The target is the ferrous iron transporter FeoA-like domain-containing protein from Alteromonadales.

Target sequence: MTVWDIPSKKSASIQSLCTSMHSDVAIRLQEMGFEEGQLITCIKRTAFNGPTVIQLGDCIYSLEQSVANHVNVNPI

Starting minibinder: SNSKSKFKKSKEEKIEMLREFAKYMSPKAKKFAEKIIKKLEKAKSDEEIKEIAEEVREKYRKEGEEFSEGKQIALLLEGKVKYKYVGAN

Modelled complex:
């Protein structure tokens, strides 16, 4: 399950960043708090595979599908 | 003064974040966000921004799921969250 798969208004826990993710993107996400155990909530999905809007900590992010599909999560 | 300059910078940051967030809202929520931006541009104090945030929260309470972005807009105005777009680059 990835962040891209989180339904609107549901939460999950960050498991890991996919090993195939480009290292610059992975470092950036880690600095933003995308770490194992962190709560992430899907606020809304945009139409036509647009970015997923999520909240993690004190930040709202619009994550492109290509980013969100590389963030593994555990269902809560 | 420092307090006036700090307010102006904080307000401008909120406006910028809301403009970027609005790009990924539903059409109805985007139109509402644009209206809120106009109110923010006129706001002259933190108290006025708090009043705008309460207006947003009232709309969210009335519309619920149809205005799902409303809670996040209010939190952003209240200074409780920030917004960022994250792409592959």
């Amino acid at each position: 399950m990835t962040v891209w798969d989180i339904p609107s208004k549901k939460s999950a826990s960050i498991q890991s960043l996919c090993t195939s993710m480009h290292s610059d993107v992975a470092i950036r996400l880690q600095e933003m708090g995308f770490e194992e155990g962190q709560l992430i909530t899907c606020i809304k999905r945009t139409a036509f595979n647009g970015p997923t809007v999520i909240q993690l900590g004190d930040c709202i992010y619009s994550l492109e599908q290509s980013v969100a599909n590389h963030v593994n999560v555990n269902p809560i | 003064s420092n307090s006036k300059s700090k307010f102006k910078k904080s307000k401008e940051e909120k406006i910028e974040m809301l403009r970027e967030f609005a790009k990924y809202m539903s059409p109805k929520a985007k139109k509402f966000a644009e209206k809120i931006i106009k109110k923010l541009e006129k706001a002259k104090s933190d108290e006025e921004i708090k009043e705008i945030a309460e207006e947003v929260r009232e709309k969210y309470r009335k519309e619920g799921e149809e205005f799902s972005e409303g809670k996040q807009i209010a939190l952003l105005l209240e200074g409780k969250v920030k917004y960022k777009y994250v792409g592959a680059n």

All structures and changes in binding described here were computed, and none was measured.

## Round 1: L75H

Leu75, in the binder's fourth helix, only grazed the target's Gln55. Replacing it with histidine made predicted binding weaker. His75 held no lasting contact with the target. So small a loss explains little, though a polar ring may have packed less well than leucine within the binder.

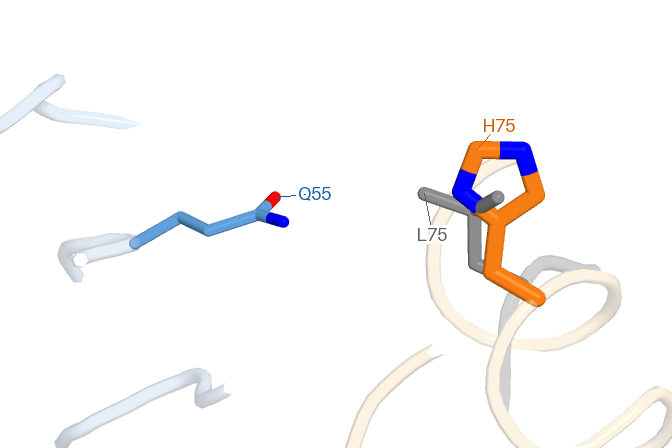
L75H near the target's Gln55, with the old side chain in gray, the new one in orange and the target in blue. These views use one predicted model apiece and draw its polar contacts as dashes; only those that persist from model to model count as bonds in the text.

## Round 2: V86I

Val86, on the binder's strand, packed against the target's Tyr61 and Leu63 and made backbone hydrogen bonds with Ser62 and Glu64. With isoleucine, predicted binding was weaker.

Ile86 kept these contacts and also reached the target's Leu29, Met32 and Val67. Elsewhere, binder Glu69 gained a salt bridge to target Lys44, while binder Asn89 lost its hydrogen bond to target Arg28. The extra carbon may have crowded a site that valine already fitted.

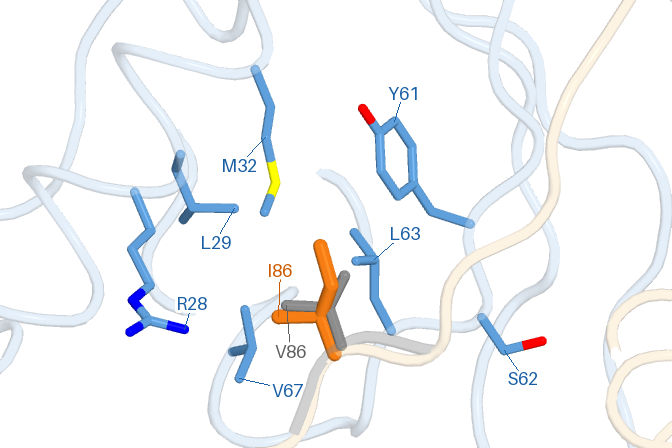
V86I among the target's Leu29, Met32, Tyr61, Leu63 and Val67.

## Round 3: Y24I

Tyr24, in the binder's first helix, rested on the target's Pro51 and Ser62. Predicted binding became weaker when isoleucine took its place.

Ile24 touched the target's Thr46, Pro51 and Val53 but not Ser62. The Glu69 salt bridge appeared again, while binder Phe21 left target Ile60. A short, branched side chain probably could not cover the same surface as tyrosine's large ring.

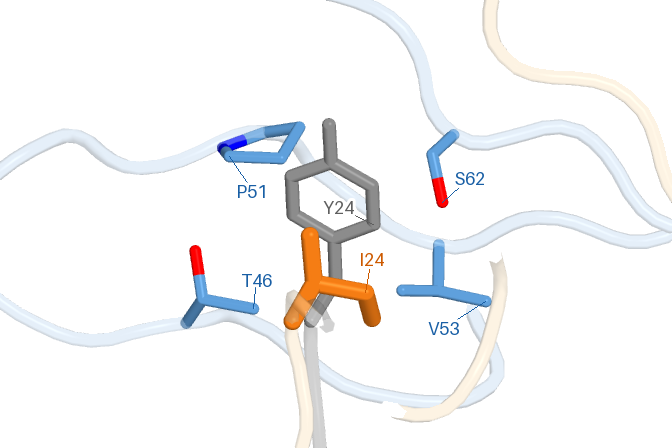
Y24I with the target's Thr46, Pro51, Val53 and Ser62.

## Round 4: E69K

Glu69, in the binder's fourth helix, lay against the target's Lys44. Reversing its charge with lysine left predicted binding much weaker. The complex could not be modelled with confidence, so the new contacts were unknown. Repulsion between two neighboring positive charges was a plausible cause.

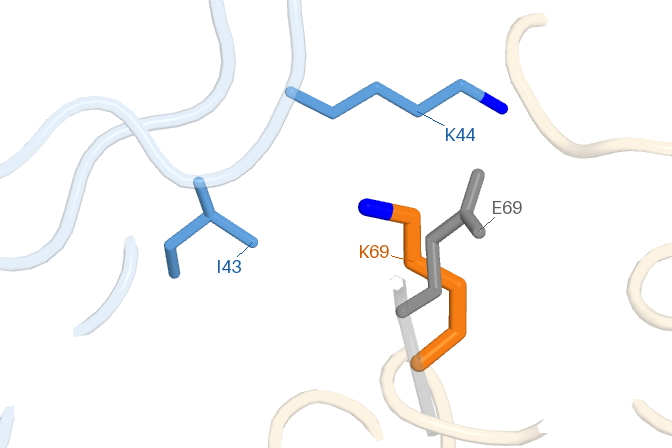
E69K beside the target's Ile43 and Lys44.

## Round 5: L77I

Leu77, also in the binder's fourth helix, had no persistent contact with the target. Changing it to isoleucine gave stronger predicted binding, and this design became the incumbent.

Ile77 made no persistent contact either, so the interface did not explain the gain. Moving the branch point of the side chain may have adjusted the binder's own packing.

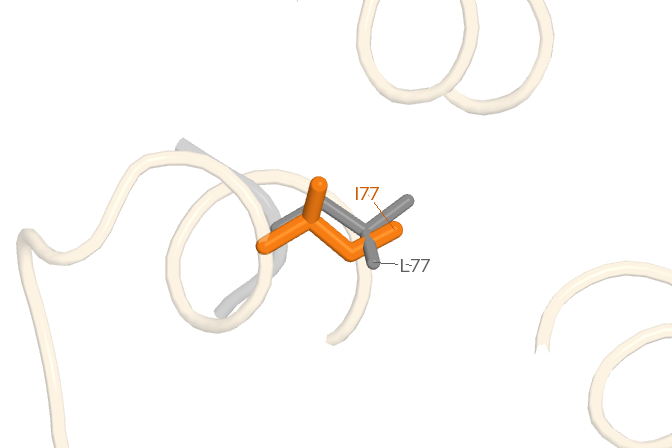
L77I, with no target residue close enough to be drawn.

## Round 6: Y83L

Tyr83, on the binder's strand, packed on the target's Ile60 and Ser62 and hydrogen-bonded to Ser62. Leucine here made predicted binding far weaker than the incumbent's.

No reliable pose emerged. Leucine remained hydrophobic but lacked both the ring and the hydroxyl, and either loss might have mattered.

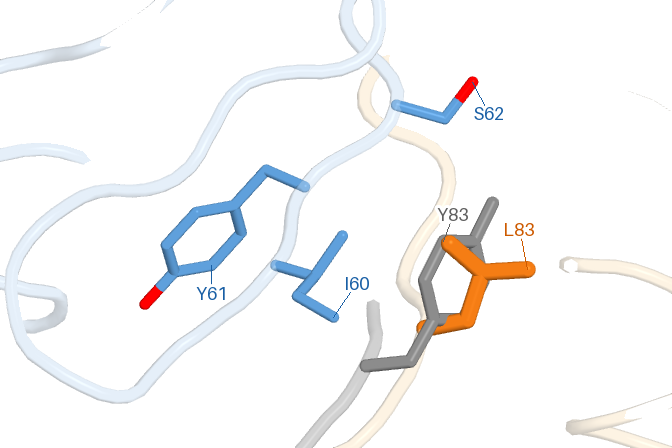
Y83L next to the target's Ile60, Tyr61 and Ser62.

## Round 7: K84E

The binder's Lys84 paired its backbone with the target's Ile60 and Ser62 and laid its side chain on Tyr61. Predicted binding was much weaker with glutamate.

Glu84 retained all of this and added a salt bridge to the target's Arg28. However, binder Gly87 lost its hydrogen bond to that arginine, and binder Phe21 came off target Ile60. The new bridge may have drawn Arg28 from a better arrangement, although that hardly accounted for so large a drop.

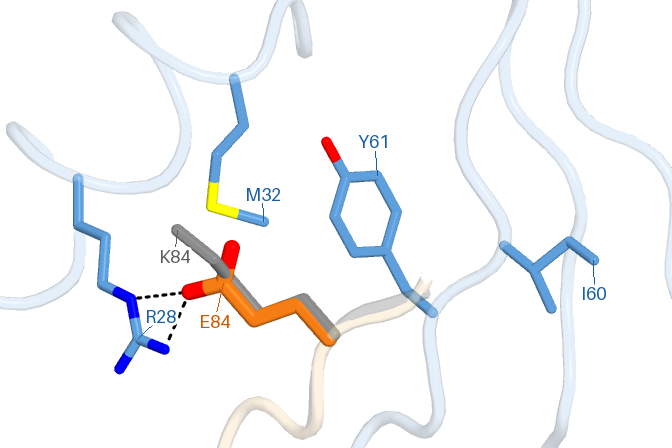
K84E with the target's Arg28, Met32, Ile60 and Tyr61.

## Round 8: K84Y

Tyrosine was next tried in place of the binder's Lys84, which had lain along the target's Tyr61. Again, much weaker binding was predicted.

Tyr84 kept the backbone pairing and packed on the target's Cys59 and Tyr61. Farther away, the binder's Glu65, Glu69 and Tyr85 lost packing with the target's Lys9, Lys44 and Pro51, respectively. Together, the two replacements suggested that lysine's slender, flexible chain, and perhaps its charge, let the rest of the interface settle.

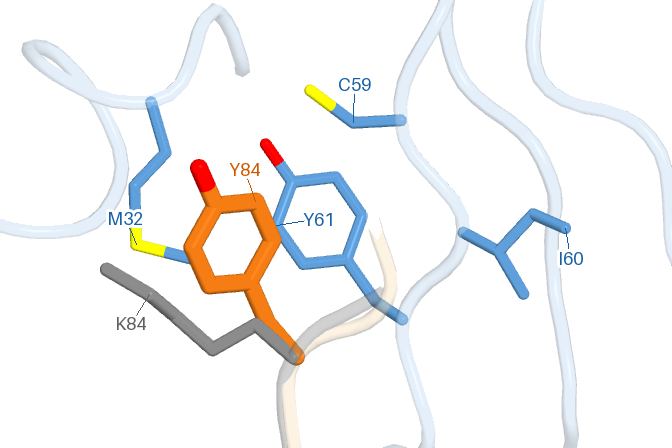
K84Y near the target's Met32, Cys59, Ile60 and Tyr61.

## Round 9: E69Q

The binder's Glu69, beside the target's Lys44, was replaced with its neutral counterpart, glutamine. Predicted binding stayed about the same, and the incumbent was retained.

Gln69 only brushed Lys44, and binder Phe21 lost contact with target Val53. Read alongside E69K, this suggested that a negative charge was dispensable here, whereas a positive one was poorly tolerated.

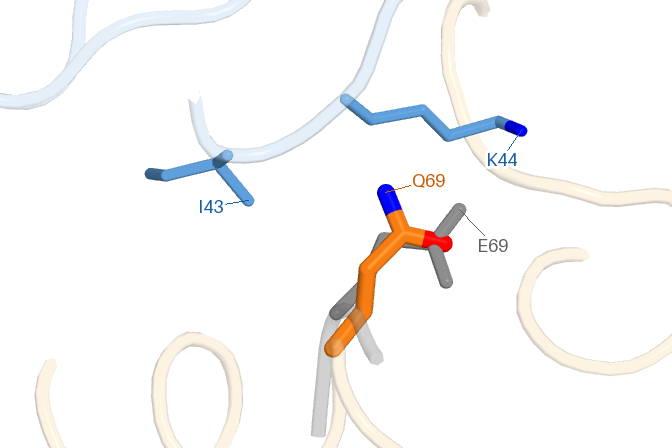
E69Q facing the target's Ile43 and Lys44.

## Round 10: Q72Y

Gln72, in the binder's fourth helix, packed against the target's Ile43 and Ile60. With tyrosine, predicted binding grew stronger, making L77I/Q72Y the incumbent.

Tyr72 touched the same two isoleucines. Binder Tyr24 gained contact with target Thr46, while the binder's Glu65 and Glu69 stopped packing on the target's Lys9 and Lys44. A broad aromatic face probably covered the hydrophobic pair better than a polar amide had.

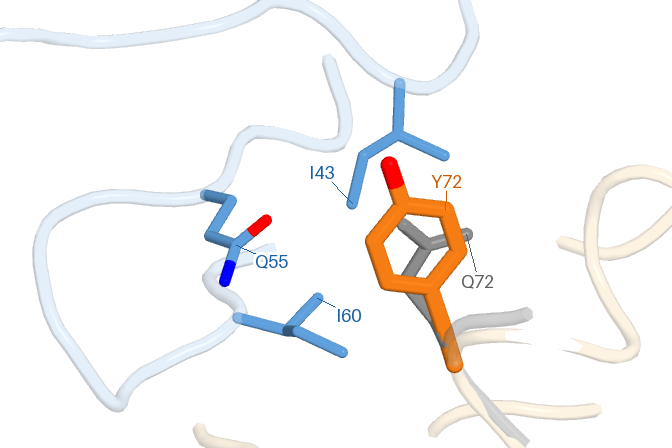
Q72Y with the target's Ile43, Gln55 and Ile60.

## Round 11: Y83F

The binder's Tyr83, which packed on the target's Ile60 and Ser62 and hydrogen-bonded to the serine, was changed to phenylalanine. Predicted binding turned out far weaker.

Phe83 preserved the packing but not the hydrogen bond. Binder Tyr24 now bonded to Ser62 instead and touched target Val53, while binder Tyr85 left target Pro51. Since only the hydroxyl had been removed, that group appeared important, and its absence could also help explain Y83L.

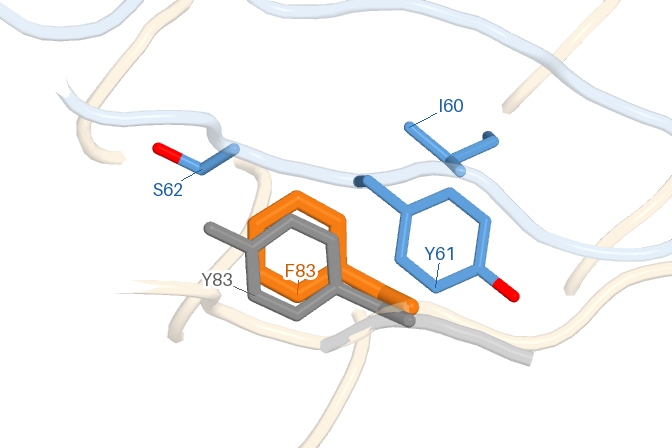
Y83F against the target's Ile60, Tyr61 and Ser62.

## Round 12: V86Q

In the incumbent, the binder's Val86 nestled against the target's Met32, Tyr61 and Leu63. Glutamine in its place led to much weaker predicted binding.

The model found no dependable arrangement for the complex. A longer, polar side chain was probably ill suited to this hydrophobic site. As isoleucine had also fared worse than valine, size seemed to matter along with polarity.

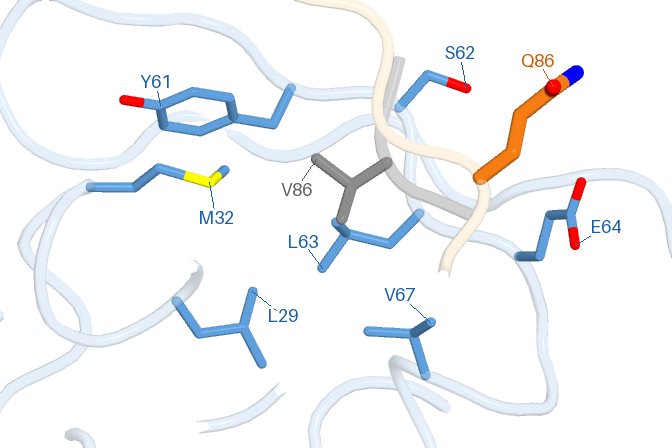
V86Q amid the target's Leu29, Met32, Tyr61, Leu63 and Val67.

## Round 13: S3N

Ser3, near the start of the binder's first helix, had no regular partner on the target. Asparagine left predicted binding essentially unchanged and was not carried forward. Asn3 likewise stayed clear of the target, so this exchange of small polar residues presumably had little to disturb.

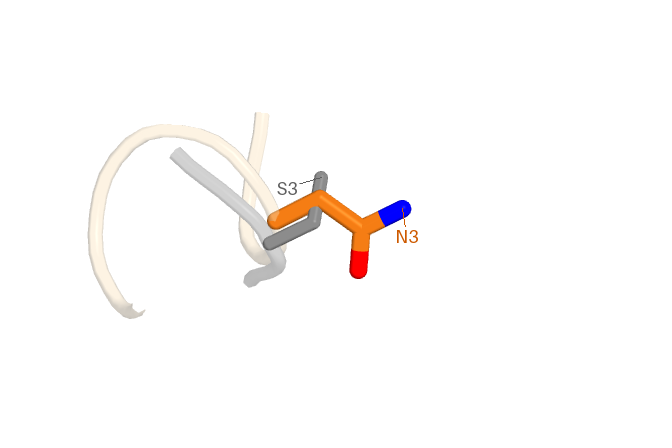
S3N, too far from the target for any of its residues to be drawn.

## Round 14: K62E

The binder's Lys62, in its third helix, made no sustained contact with the target. After replacement with glutamate, predicted binding was much as before, and the incumbent stood.

Glu62 did not engage the target either. In contrast to E69K, this charge reversal lay away from the interface, which probably explained why it was tolerated.

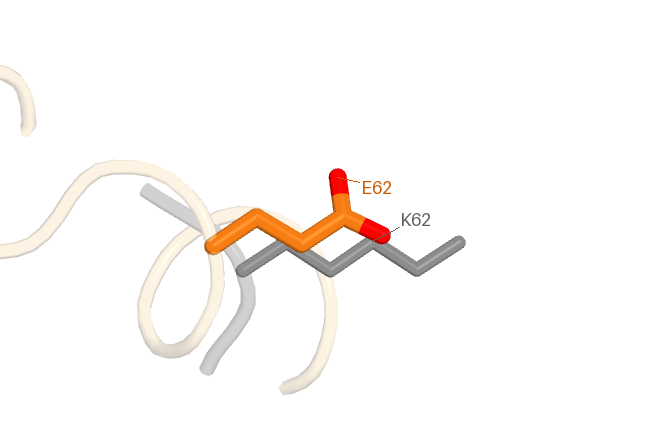
K62E, with no target residue near enough to show.

## Round 15: Y85P

Tyr85, on the binder's strand, packed on the target's Pro51, Ser62 and Glu64 and hydrogen-bonded to Glu64. Proline made predicted binding far weaker.

Pro85 only skimmed Ser62. The binder's Gly87 and Ala88 lost their hydrogen bonds to the target's Arg28 and Glu64, although binder Tyr24 gained contact with target Val53. Besides removing tyrosine's contacts, proline's restricted backbone probably bent the strand and displaced the tail beyond it.

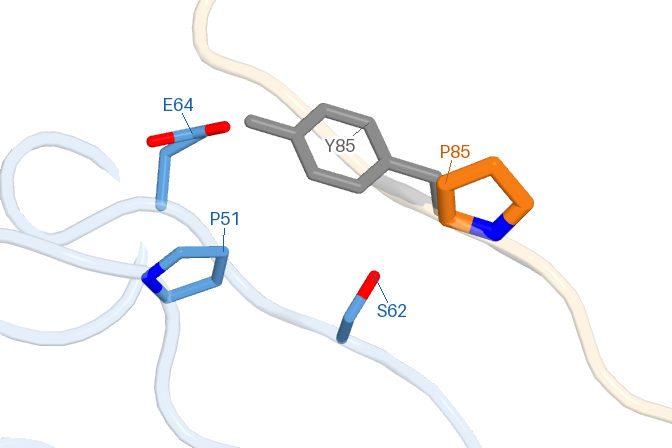
Y85P with the target's Pro51, Ser62 and Glu64.

## Round 16: Y83K

Lysine replaced the binder's Tyr83, the residue lying over the target's Ile60 and hydrogen-bonding to Ser62. The result was much weaker predicted binding.

The pose was too uncertain to assign contacts. Lysine can donate hydrogen bonds, but a flexible, charged chain was likely a poor substitute for a hydroxyl held on a rigid ring. All three replacements at this position pointed to a need for that combination.

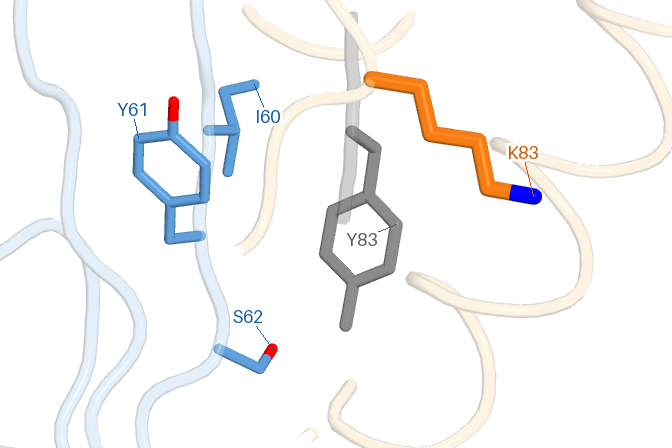
Y83K laid onto the earlier design's pose, with the target's Ile60, Tyr61 and Ser62.

## Round 17: Y24H

The binder's Tyr24 now spanned the target's Thr46, Pro51 and Ser62. When it became histidine, predicted binding was far weaker.

His24 touched only Pro51. The binder's Phe21 and Val86 also lost packing on the target's Ile60 and Tyr61, respectively, and a salt bridge from binder Glu69 to target Lys44 did not compensate. Like isoleucine, histidine was probably too short for this patch, and its ring was also more polar than tyrosine's.

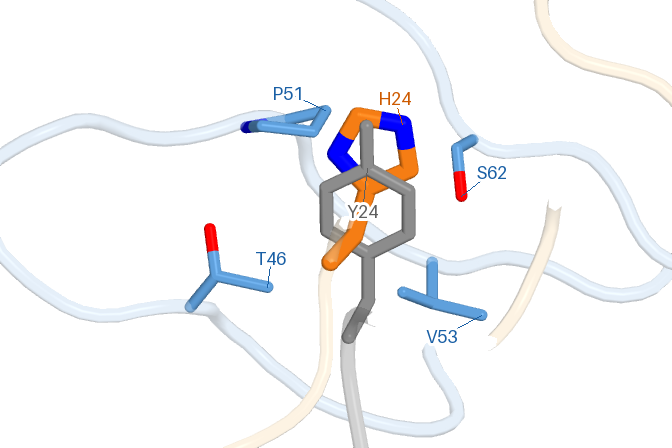
Y24H beside the target's Thr46, Pro51, Val53 and Ser62.

## Round 18: S26W

Ser26, in a binder loop, made only glancing contact with the target's Lys44. Tryptophan produced no appreciable change in predicted binding, so serine was kept.

Trp26 did pack against Lys44. Covering a flexible, probably exposed lysine may have offered little benefit, even with so large a ring.

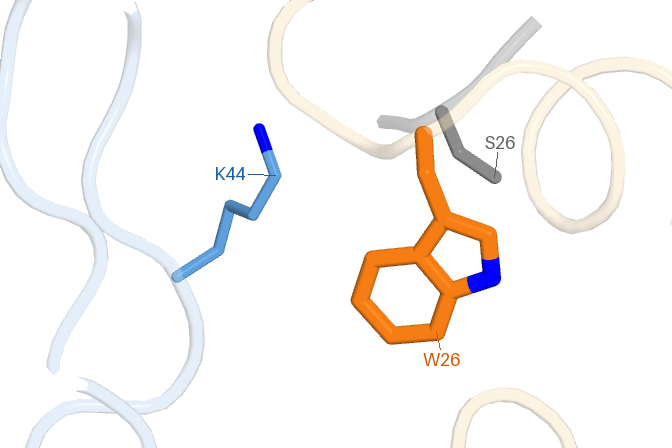
S26W next to the target's Lys44.

## Round 19: V81L

Val81, in the loop leading into the binder's strand, packed on the target's Asp58 and Ile60. Predicted binding with leucine was about level with the incumbent's, and the replacement was not adopted.

Leu81 touched the same two residues. Unlike position 86, this site apparently had room for another carbon, though it gained nothing from it.

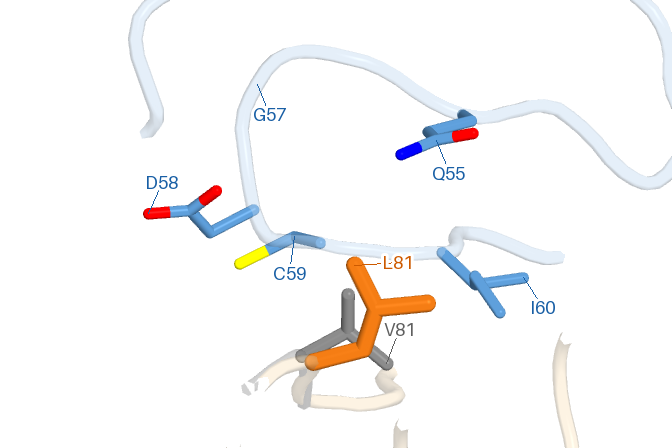
V81L with the target's Gln55, Asp58, Cys59 and Ile60.

## The final design

The best design overall was L77I/Q72Y. Its interface was modelled with confidence, and its predicted binding was far stronger than that of the starting design.

Final sequence: SNSKSKFKKSKEEKIEMLREFAKYMSPKAKKFAEKIIKKLEKAKSDEEIKEIAEEVREKYRKEGEEFSEGKYIALLIEGKVKYKYVGAN

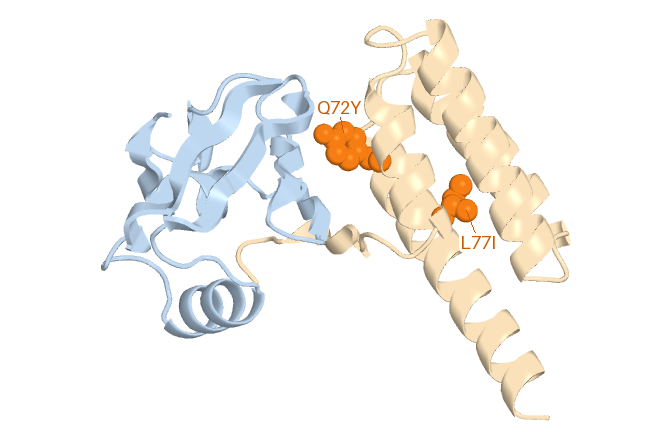
The whole final complex, with the target in pale blue, the binder in pale orange and the side chains changed by L77I/Q72Y as orange spheres.

## What the predictions favored

The modelled interface centered on a binder strand whose Lys82, Lys84 and Val86 paired through their backbones with the target's Asp58, Ile60, Ser62 and Glu64. Along this strand, the predictions favored tyrosine at 83, with its hydroxyl available to target Ser62, and lysine at 84 against target Tyr61. They preferred tyrosine to proline at 85, and a compact, hydrophobic valine at 86 among the target's Met32, Tyr61 and Leu63.

On the binder's helices, large aromatic side chains did best: Tyr24 across the target's Thr46, Pro51 and Ser62, and Tyr72 over its Ile43 and Ile60. Isoleucine at 77 and leucine at 75 were also preferred, for reasons the contacts left unclear. Binder positions 3, 26, 62 and 81 tolerated the replacements tried, and position 69 accepted a neutral residue.

The predictions argued against a positive charge facing target Lys44, smaller side chains at binder position 24, loss of the hydroxyl at 83, glutamate or tyrosine at 84, proline at 85, and anything larger or more polar at 86. An added salt bridge or a wider patch of contact did not by itself bring stronger predicted binding.